A minibinder against peptide-methionine (R)-S-oxide reductase

The starting design is a helical minibinder of 81 residues that rests its first and third helices on a surface made mostly of loops. Its target is peptide-methionine (R)-S-oxide reductase from Pseudomonadota. Every structure and every effect on binding described here is predicted by computation rather than measured.

Target sequence: MALAQKIEKLVLSDKEWRMKLTEKQFKILRKEGTEKPWSSPLNDEKREGVYHCAGCDLALFTSEMKYDSGTGWPSFYTHIEDALETKLDFKLIVPRTEYHCARCGGHQGHVFKDGPEPTGQRWCNNGEALRFVPHEKG

Starting design: MSEKTQKSLQEILLKNASIIMSYVKKIKKEPGSKKADEYFEKLKKFLMKKLKKLKKKKGEESDDEEDEEDVEDFIYQLLPQ

Predicted complex (target, then binder):
Amino acid sequence: MALAQKIEKLVLSDKEWRMKLTEKQFKILRKEGTEKPWSSPLNDEKREGVYHCAGCDLALFTSEMKYDSGTGWPSFYTHIEDALETKLDFKLIVPRTEYHCARCGGHQGHVFKDGPEPTGQRWCNNGEALRFVPHEKG
Amino acid sequence: MSEKTQKSLQEILLKNASIIMSYVKKIKKEPGSKKADEYFEKLKKFLMKKLKKLKKKKGEESDDEEDEEDVEDFIYQLLPQ
């Protein structure tokens, strides 16, 4: 289901984003906030489908990449090719790797090395930063 | 949160890492439990007190409601570790 995407940058002002996003989405996607653990209904989402950036709708993950990490946030062991960019984040004592949507720059979460095979990675995502599109029943 | 508040909370974390991470560990032990909620509130009160004091020392204005949201967000950032 994952398709390679040609990524053209989407740049909007904070004012324009505030008009498009809910306040909670804005604080997460544009200001790097972190939602309360266990608050997202996506923690329990098991259907086949695709997880999109809530800001610009770029496809970021497929349901096959998702797993139960037990952390209270939607978690993925990998991502759709080219959909995310990363940067070092020094906001805590130990540097973390932040990731965001490659199209709009919307903050998604942080990636850790304690994930499952085949990657060993845990892409830990704010559920408010995602929009799930279920696969139509065949 | 503002860059100033983020830096202040980072400073508080660096100076109080043992205490803060002890609370974080206890919160993570039984997620969603009454005990975890109690530790969360204790950590929040600790950080609020430290943040208010540090902002006063720096001559910065504080807003209890905004600071509470910022402290909660900061704690949530610590939990995925």

In the first helix, binder Gln6, Gln10, Leu13 and Leu14 meet the target loop running from Phe90 to Ile93. In the third, binder Phe74 and Leu78 touch the same loop, Asp73 and Tyr76 lie along target Thr34 to Pro37, and Glu69 forms a salt bridge with target Lys27. The binder's end, from Gln77 to Gln81, reaches target Trp73, Arg96, Phe112 and Arg122, while binder Pro31, in a loop, leans on target Trp38.

The first mutant swaps binder Gln77 to Gly and is computed to be strongly unfavorable. The glutamine hydrogen-bonds to target Arg96 through both side chain and backbone, whereas the mutant cannot be placed reliably on the target. Glycine removes the side chain and tends to loosen helices, and either could account for the loss.

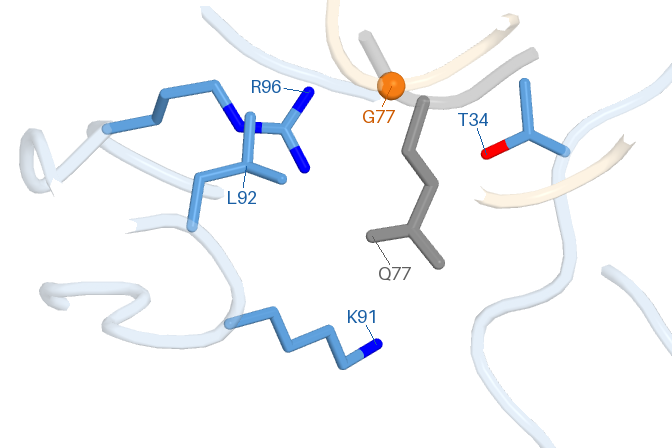
Binder Gln77 to Gly, with the old side chain in gray, the new residue in orange, and target Thr34, Lys91, Leu92 and Arg96 in blue. These views use one predicted model apiece and draw its polar contacts as dashes; the discussion ignores those that don't recur across predictions.

Swapping binder Gln81 to Tyr is computed to be unfavorable against the starting design. This last residue of the chain lies against target Arg96. A rigid ring may fit there less easily than a flexible amide, but the mutant's pose is too uncertain to tell.

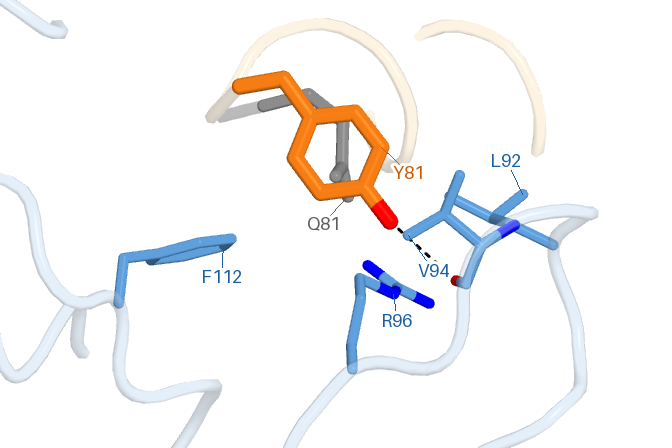
Binder Gln81 to Tyr, with target Leu92, Val94, Arg96 and Phe112.

For binder Leu78 to Ile, the computed effect is unfavorable. The leucine, in the third helix, touches target Leu92, and no dependable pose emerges for its replacement. Isoleucine is just as hydrophobic but branches nearer the backbone, so shape or helix preference may be what matters.

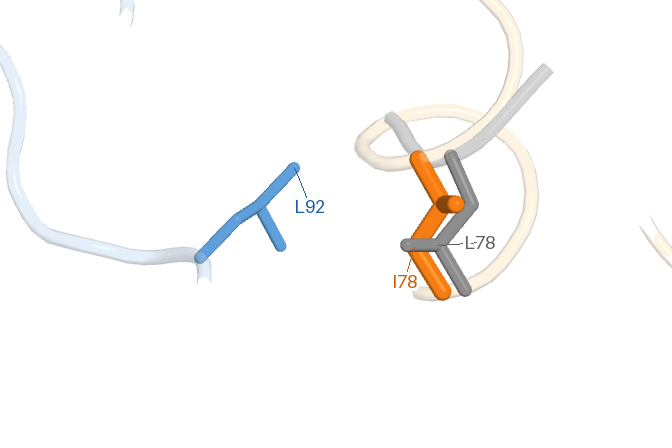
Binder Leu78 to Ile, beside target Leu92.

Binder Gly32 to Arg is computed to be strongly favorable, and this mutant becomes the best design so far. The loop glycine has no lasting contact with the target, while arginine lies against target Trp38. Its long chain and flat, positively charged tip both suit an aromatic face, which plausibly explains the gain.

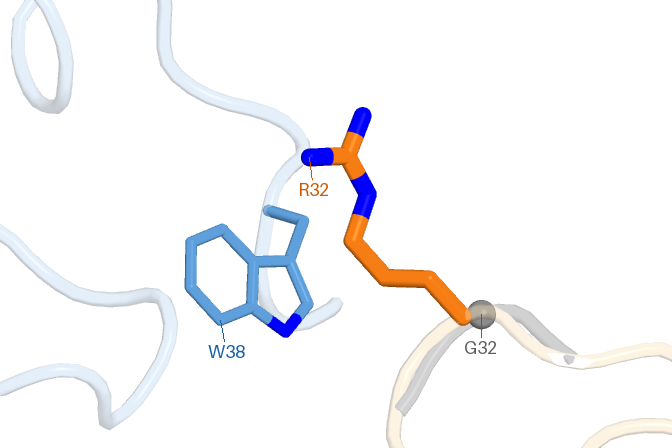
Binder Gly32 to Arg, beside target Trp38.

With Arg32 carried forward, binder Ser62 to Ile is computed to be about neutral and is not kept. Neither side chain at this loop position holds a contact with the target, so the added hydrophobic surface probably has nothing to meet.

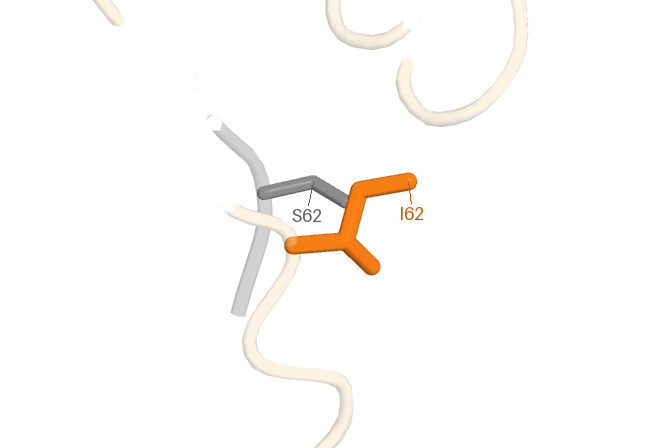
Binder Ser62 to Ile, with no target residue near enough to be drawn.

The mutant with binder Gln10 to Phe is computed to be unfavorable. In the best design so far, this first-helix glutamine touches target Lys91 and hydrogen-bonds to the backbone of Phe90 and Lys91. Phenylalanine spreads over target Lys91, Leu92 and Ile93 but cannot make those bonds, and the wider contact apparently does not repay their loss.

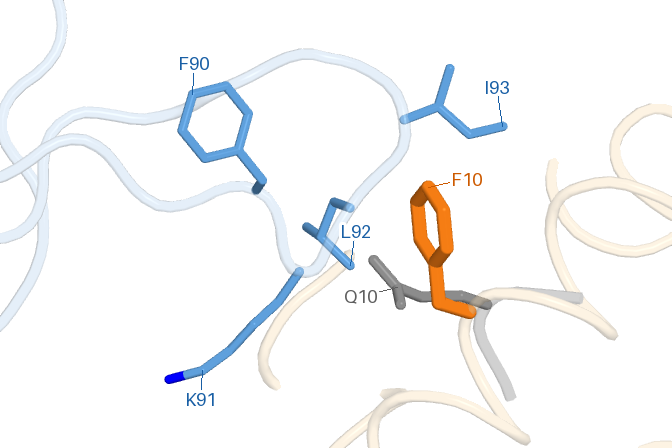
Binder Gln10 to Phe, with target Phe90, Lys91, Leu92 and Ile93.

Changing binder Arg32 to Tyr is computed to be unfavorable by a wide margin. Both side chains rest on target Trp38, so the contacts alone do not explain the difference. Arginine's charge or flexibility may be what this site rewards, perhaps through the attraction between a cation and an aromatic ring.

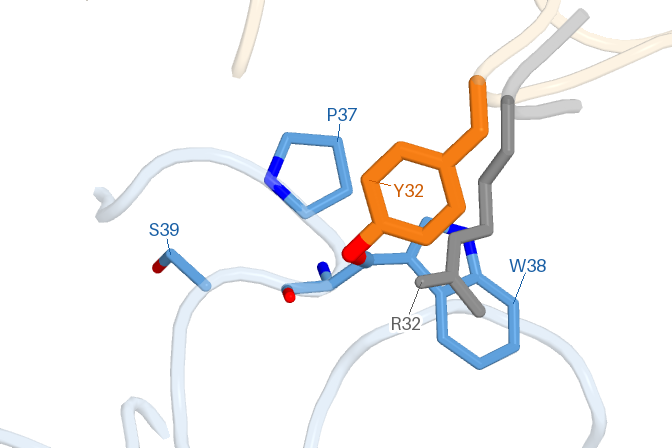
Binder Arg32 to Tyr, with target Pro37, Trp38 and Ser39.

The swap of binder Pro80 to Met is computed to be highly favorable and joins Arg32 in the best design so far. At the end of the third helix, methionine keeps proline's contacts with target Trp73 and Phe112 and its backbone hydrogen bond to Arg122, and it also reaches Cys124. Elsewhere, binder Gln10, Pro31 and Gln81 pick up contacts with target Ile93, Trp38 and Leu92 respectively, while binder Gln77 loses its backbone bond to target Arg96. The gain need not come from methionine's reach, since simply removing proline frees the backbone and may let the helix end settle better.

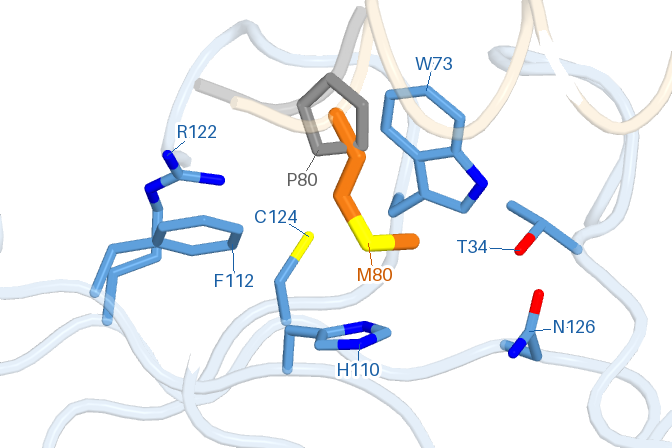
Binder Pro80 to Met, with target residues including Trp73, Phe112, Arg122 and Cys124.

On this new background, binder Tyr76 to Leu is computed to be unfavorable. The tyrosine extends from the third helix across target Thr34, Glu35, Lys36 and Pro37. Leucine reaches only Thr34 and Lys36, and binder Pro31 also loses touch with target Trp38. This stretch of loop seems better covered by a broad, flat side chain.

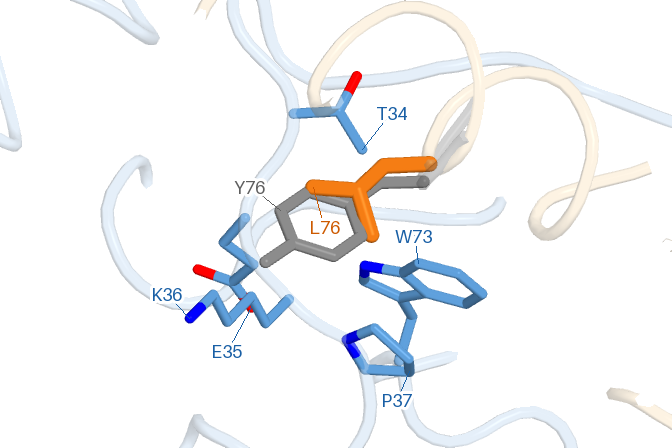
Binder Tyr76 to Leu, with target Thr34, Glu35, Lys36, Pro37 and Trp73.

Little change is computed for binder Leu13 to Phe, so leucine stays. It sits against target Leu92 from the first helix, whereas the ring only grazes Leu92 and Ile93. The extra bulk appears to find no snug place on that loop.

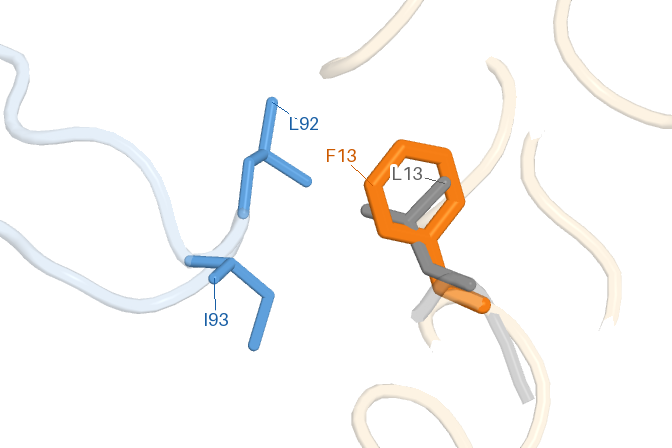
Binder Leu13 to Phe, beside target Leu92 and Ile93.

Swapping binder Asp73 to Gln is computed to be roughly neutral, and the swap is not carried forward. Both residues hydrogen-bond from the third helix to the backbone of target Thr34, and glutamine adds packing against Gly33 and Thr34. This suggests that the negative charge is dispensable when the bond is preserved.

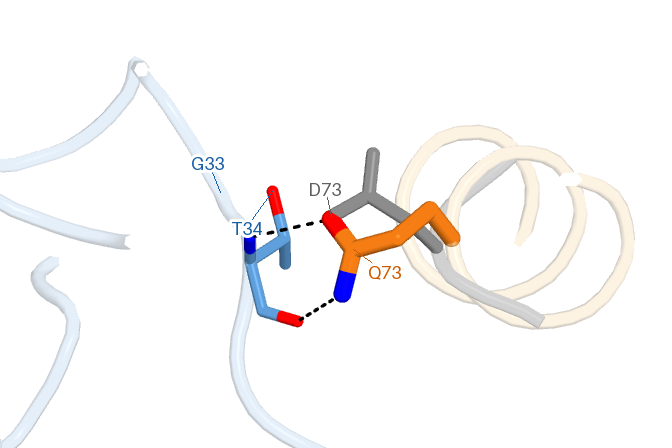
Binder Asp73 to Gln, beside target Gly33 and Thr34.

For binder Met80 to Phe, the computed result is unfavorable. The ring keeps the contacts with target Trp73, Phe112 and Cys124 and adds Thr34, Gly109 and His110. However, the backbones of binder residues 80 and 81 both lose their hydrogen bonds to target Arg122, and binder Gln10 parts from target Ile93. A likely reading is that the bulky ring fits only by displacing the end of the chain.

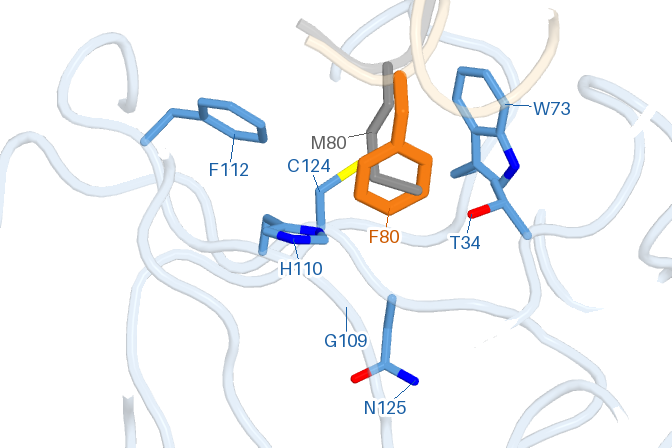
Binder Met80 to Phe, with target residues including Thr34, Trp73, His110, Phe112 and Cys124.

Binder Ser8 to Leu makes no appreciable computed difference and is set aside. Although the position belongs to the first helix, neither serine nor leucine engages the target in any consistent way.

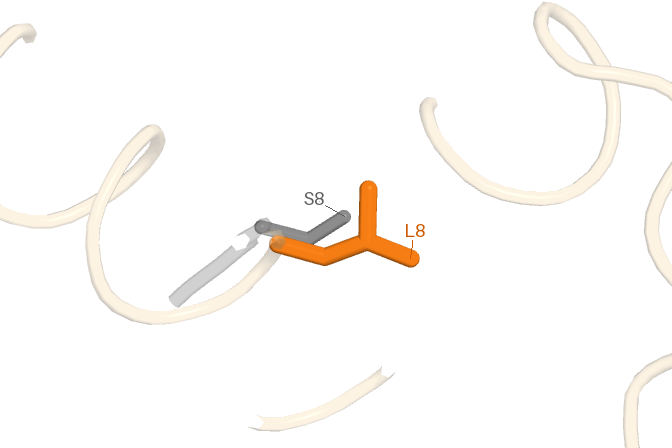
Binder Ser8 to Leu, with no target residue close enough to appear.

The mutant with binder Leu14 to Phe is computed to be about level with the best design so far, which stands. Leu14 touches target Ile93 in the starting design but by now has no stable contact, and phenylalanine makes none either. Binder Gln10 loses its contact with target Ile93 at no evident cost.

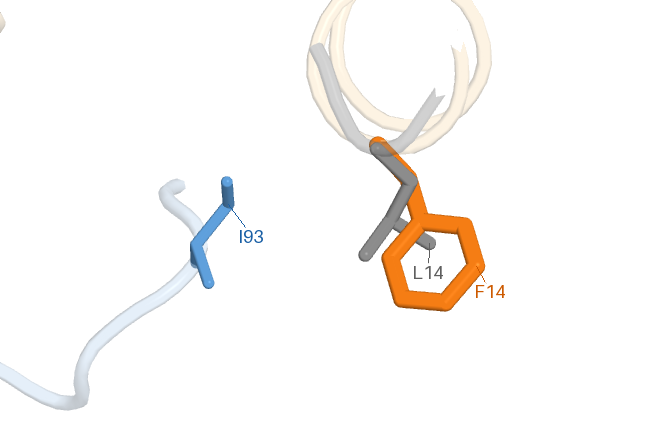
Binder Leu14 to Phe, near target Ile93.

Changing binder Leu13 to Gln is computed to be essentially neutral, and leucine is retained. Glutamine trades the contact with target Leu92 for one with Ile93, including a hydrogen bond to its backbone, while binder Gln10 comes away from that residue. These changes may cancel, or the position may simply contribute little.

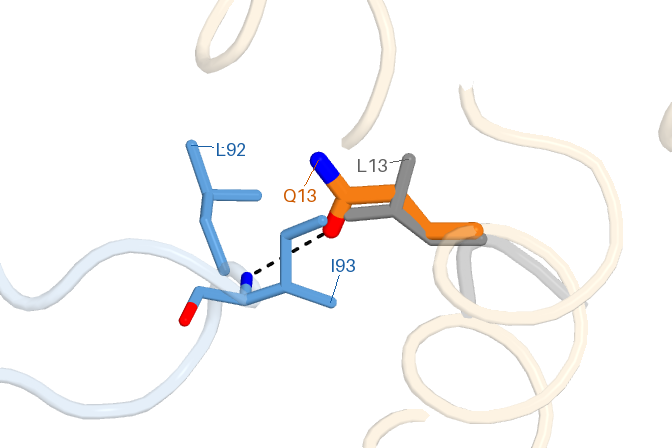
Binder Leu13 to Gln, beside target Leu92 and Ile93.

With binder Leu14 to Val, the computed outcome hardly moves, and the swap is dropped. Valine just brushes target Ile93, where leucine has no persistent contact. Binder Gln10 shifts a hydrogen bond from the backbone of target Lys91 to that of Leu92 and leaves Ile93, and binder Gln77 stops touching target Leu92. The interface seems to tolerate small rearrangements along this loop.

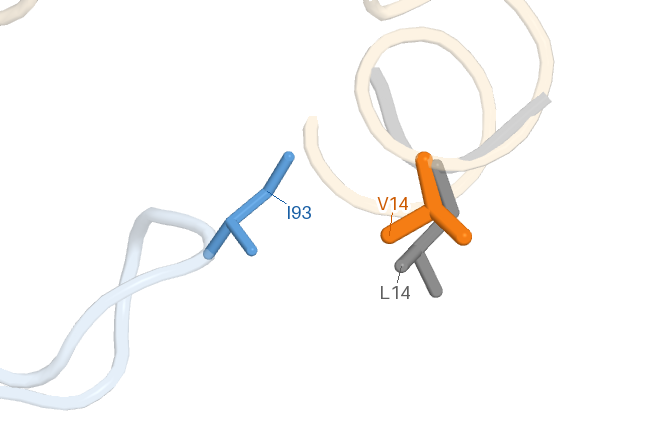
Binder Leu14 to Val, near target Ile93.

Binder Met80 to Ala is computed to be about neutral, so methionine remains. Alanine gives up target Phe112 and Cys124 but keeps the contact with Trp73 and the backbone hydrogen bond to Arg122. That so small a residue does about as well suggests that the earlier gain comes mainly from replacing proline, with methionine's deeper packing adding little.

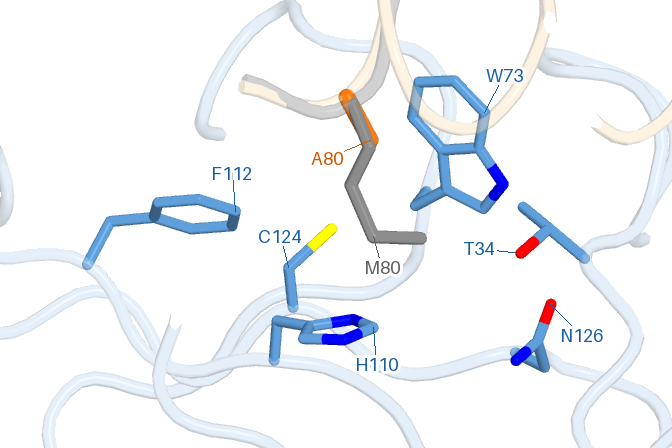
Binder Met80 to Ala, with target residues including Trp73, Phe112 and Cys124.

The best design overall carries Gly32 to Arg and Pro80 to Met. It is computed to be far more favorable than the starting design, and its interface is predicted with confidence.

Final design: MSEKTQKSLQEILLKNASIIMSYVKKIKKEPRSKKADEYFEKLKKFLMKKLKKLKKKKGEESDDEEDEEDVEDFIYQLLMQ

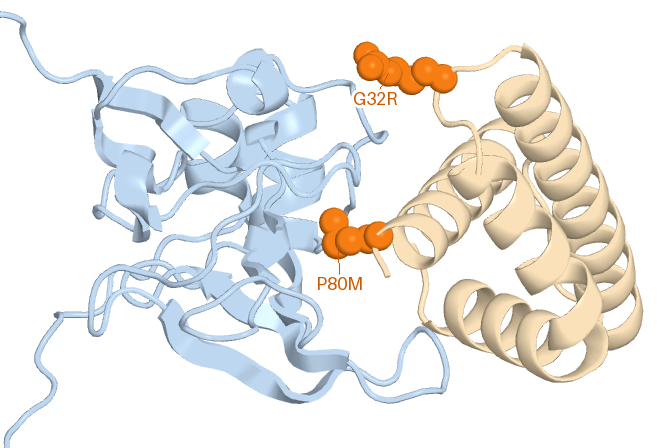
The whole final complex, with the target in pale blue, the binder in pale orange, and the side chains of binder Arg32 and Met80 as orange spheres.

Against this target, the predictions favor a binder anchored by its third helix. They prefer a broad aromatic side chain at binder position 76 to cover target Thr34 to Pro37, glutamine at 77 to hydrogen-bond with target Arg96, leucine at 78 against target Leu92, and glutamine at 81 just past the helix. Position 80 does best with a helix-friendly residue, methionine or alanine, that touches target Trp73 and leaves the backbone bonded to target Arg122. Away from that helix, the predictions favor arginine at binder position 32 against target Trp38, and glutamine at 10 to bond with the backbone of target Phe90 and Lys91.

Binder positions 8, 13, 14 and 62 are indifferent to the swaps tried, and 73 accepts either aspartate or glutamine. The predictions argue against glycine at 77, isoleucine at 78, leucine at 76, proline at 80, and glycine or tyrosine at 32. They also disfavor the aromatic rings tried at 10, 80 and 81, and at 10 and 80 in particular, touching more of the target appears to be a poor trade for lost hydrogen bonds.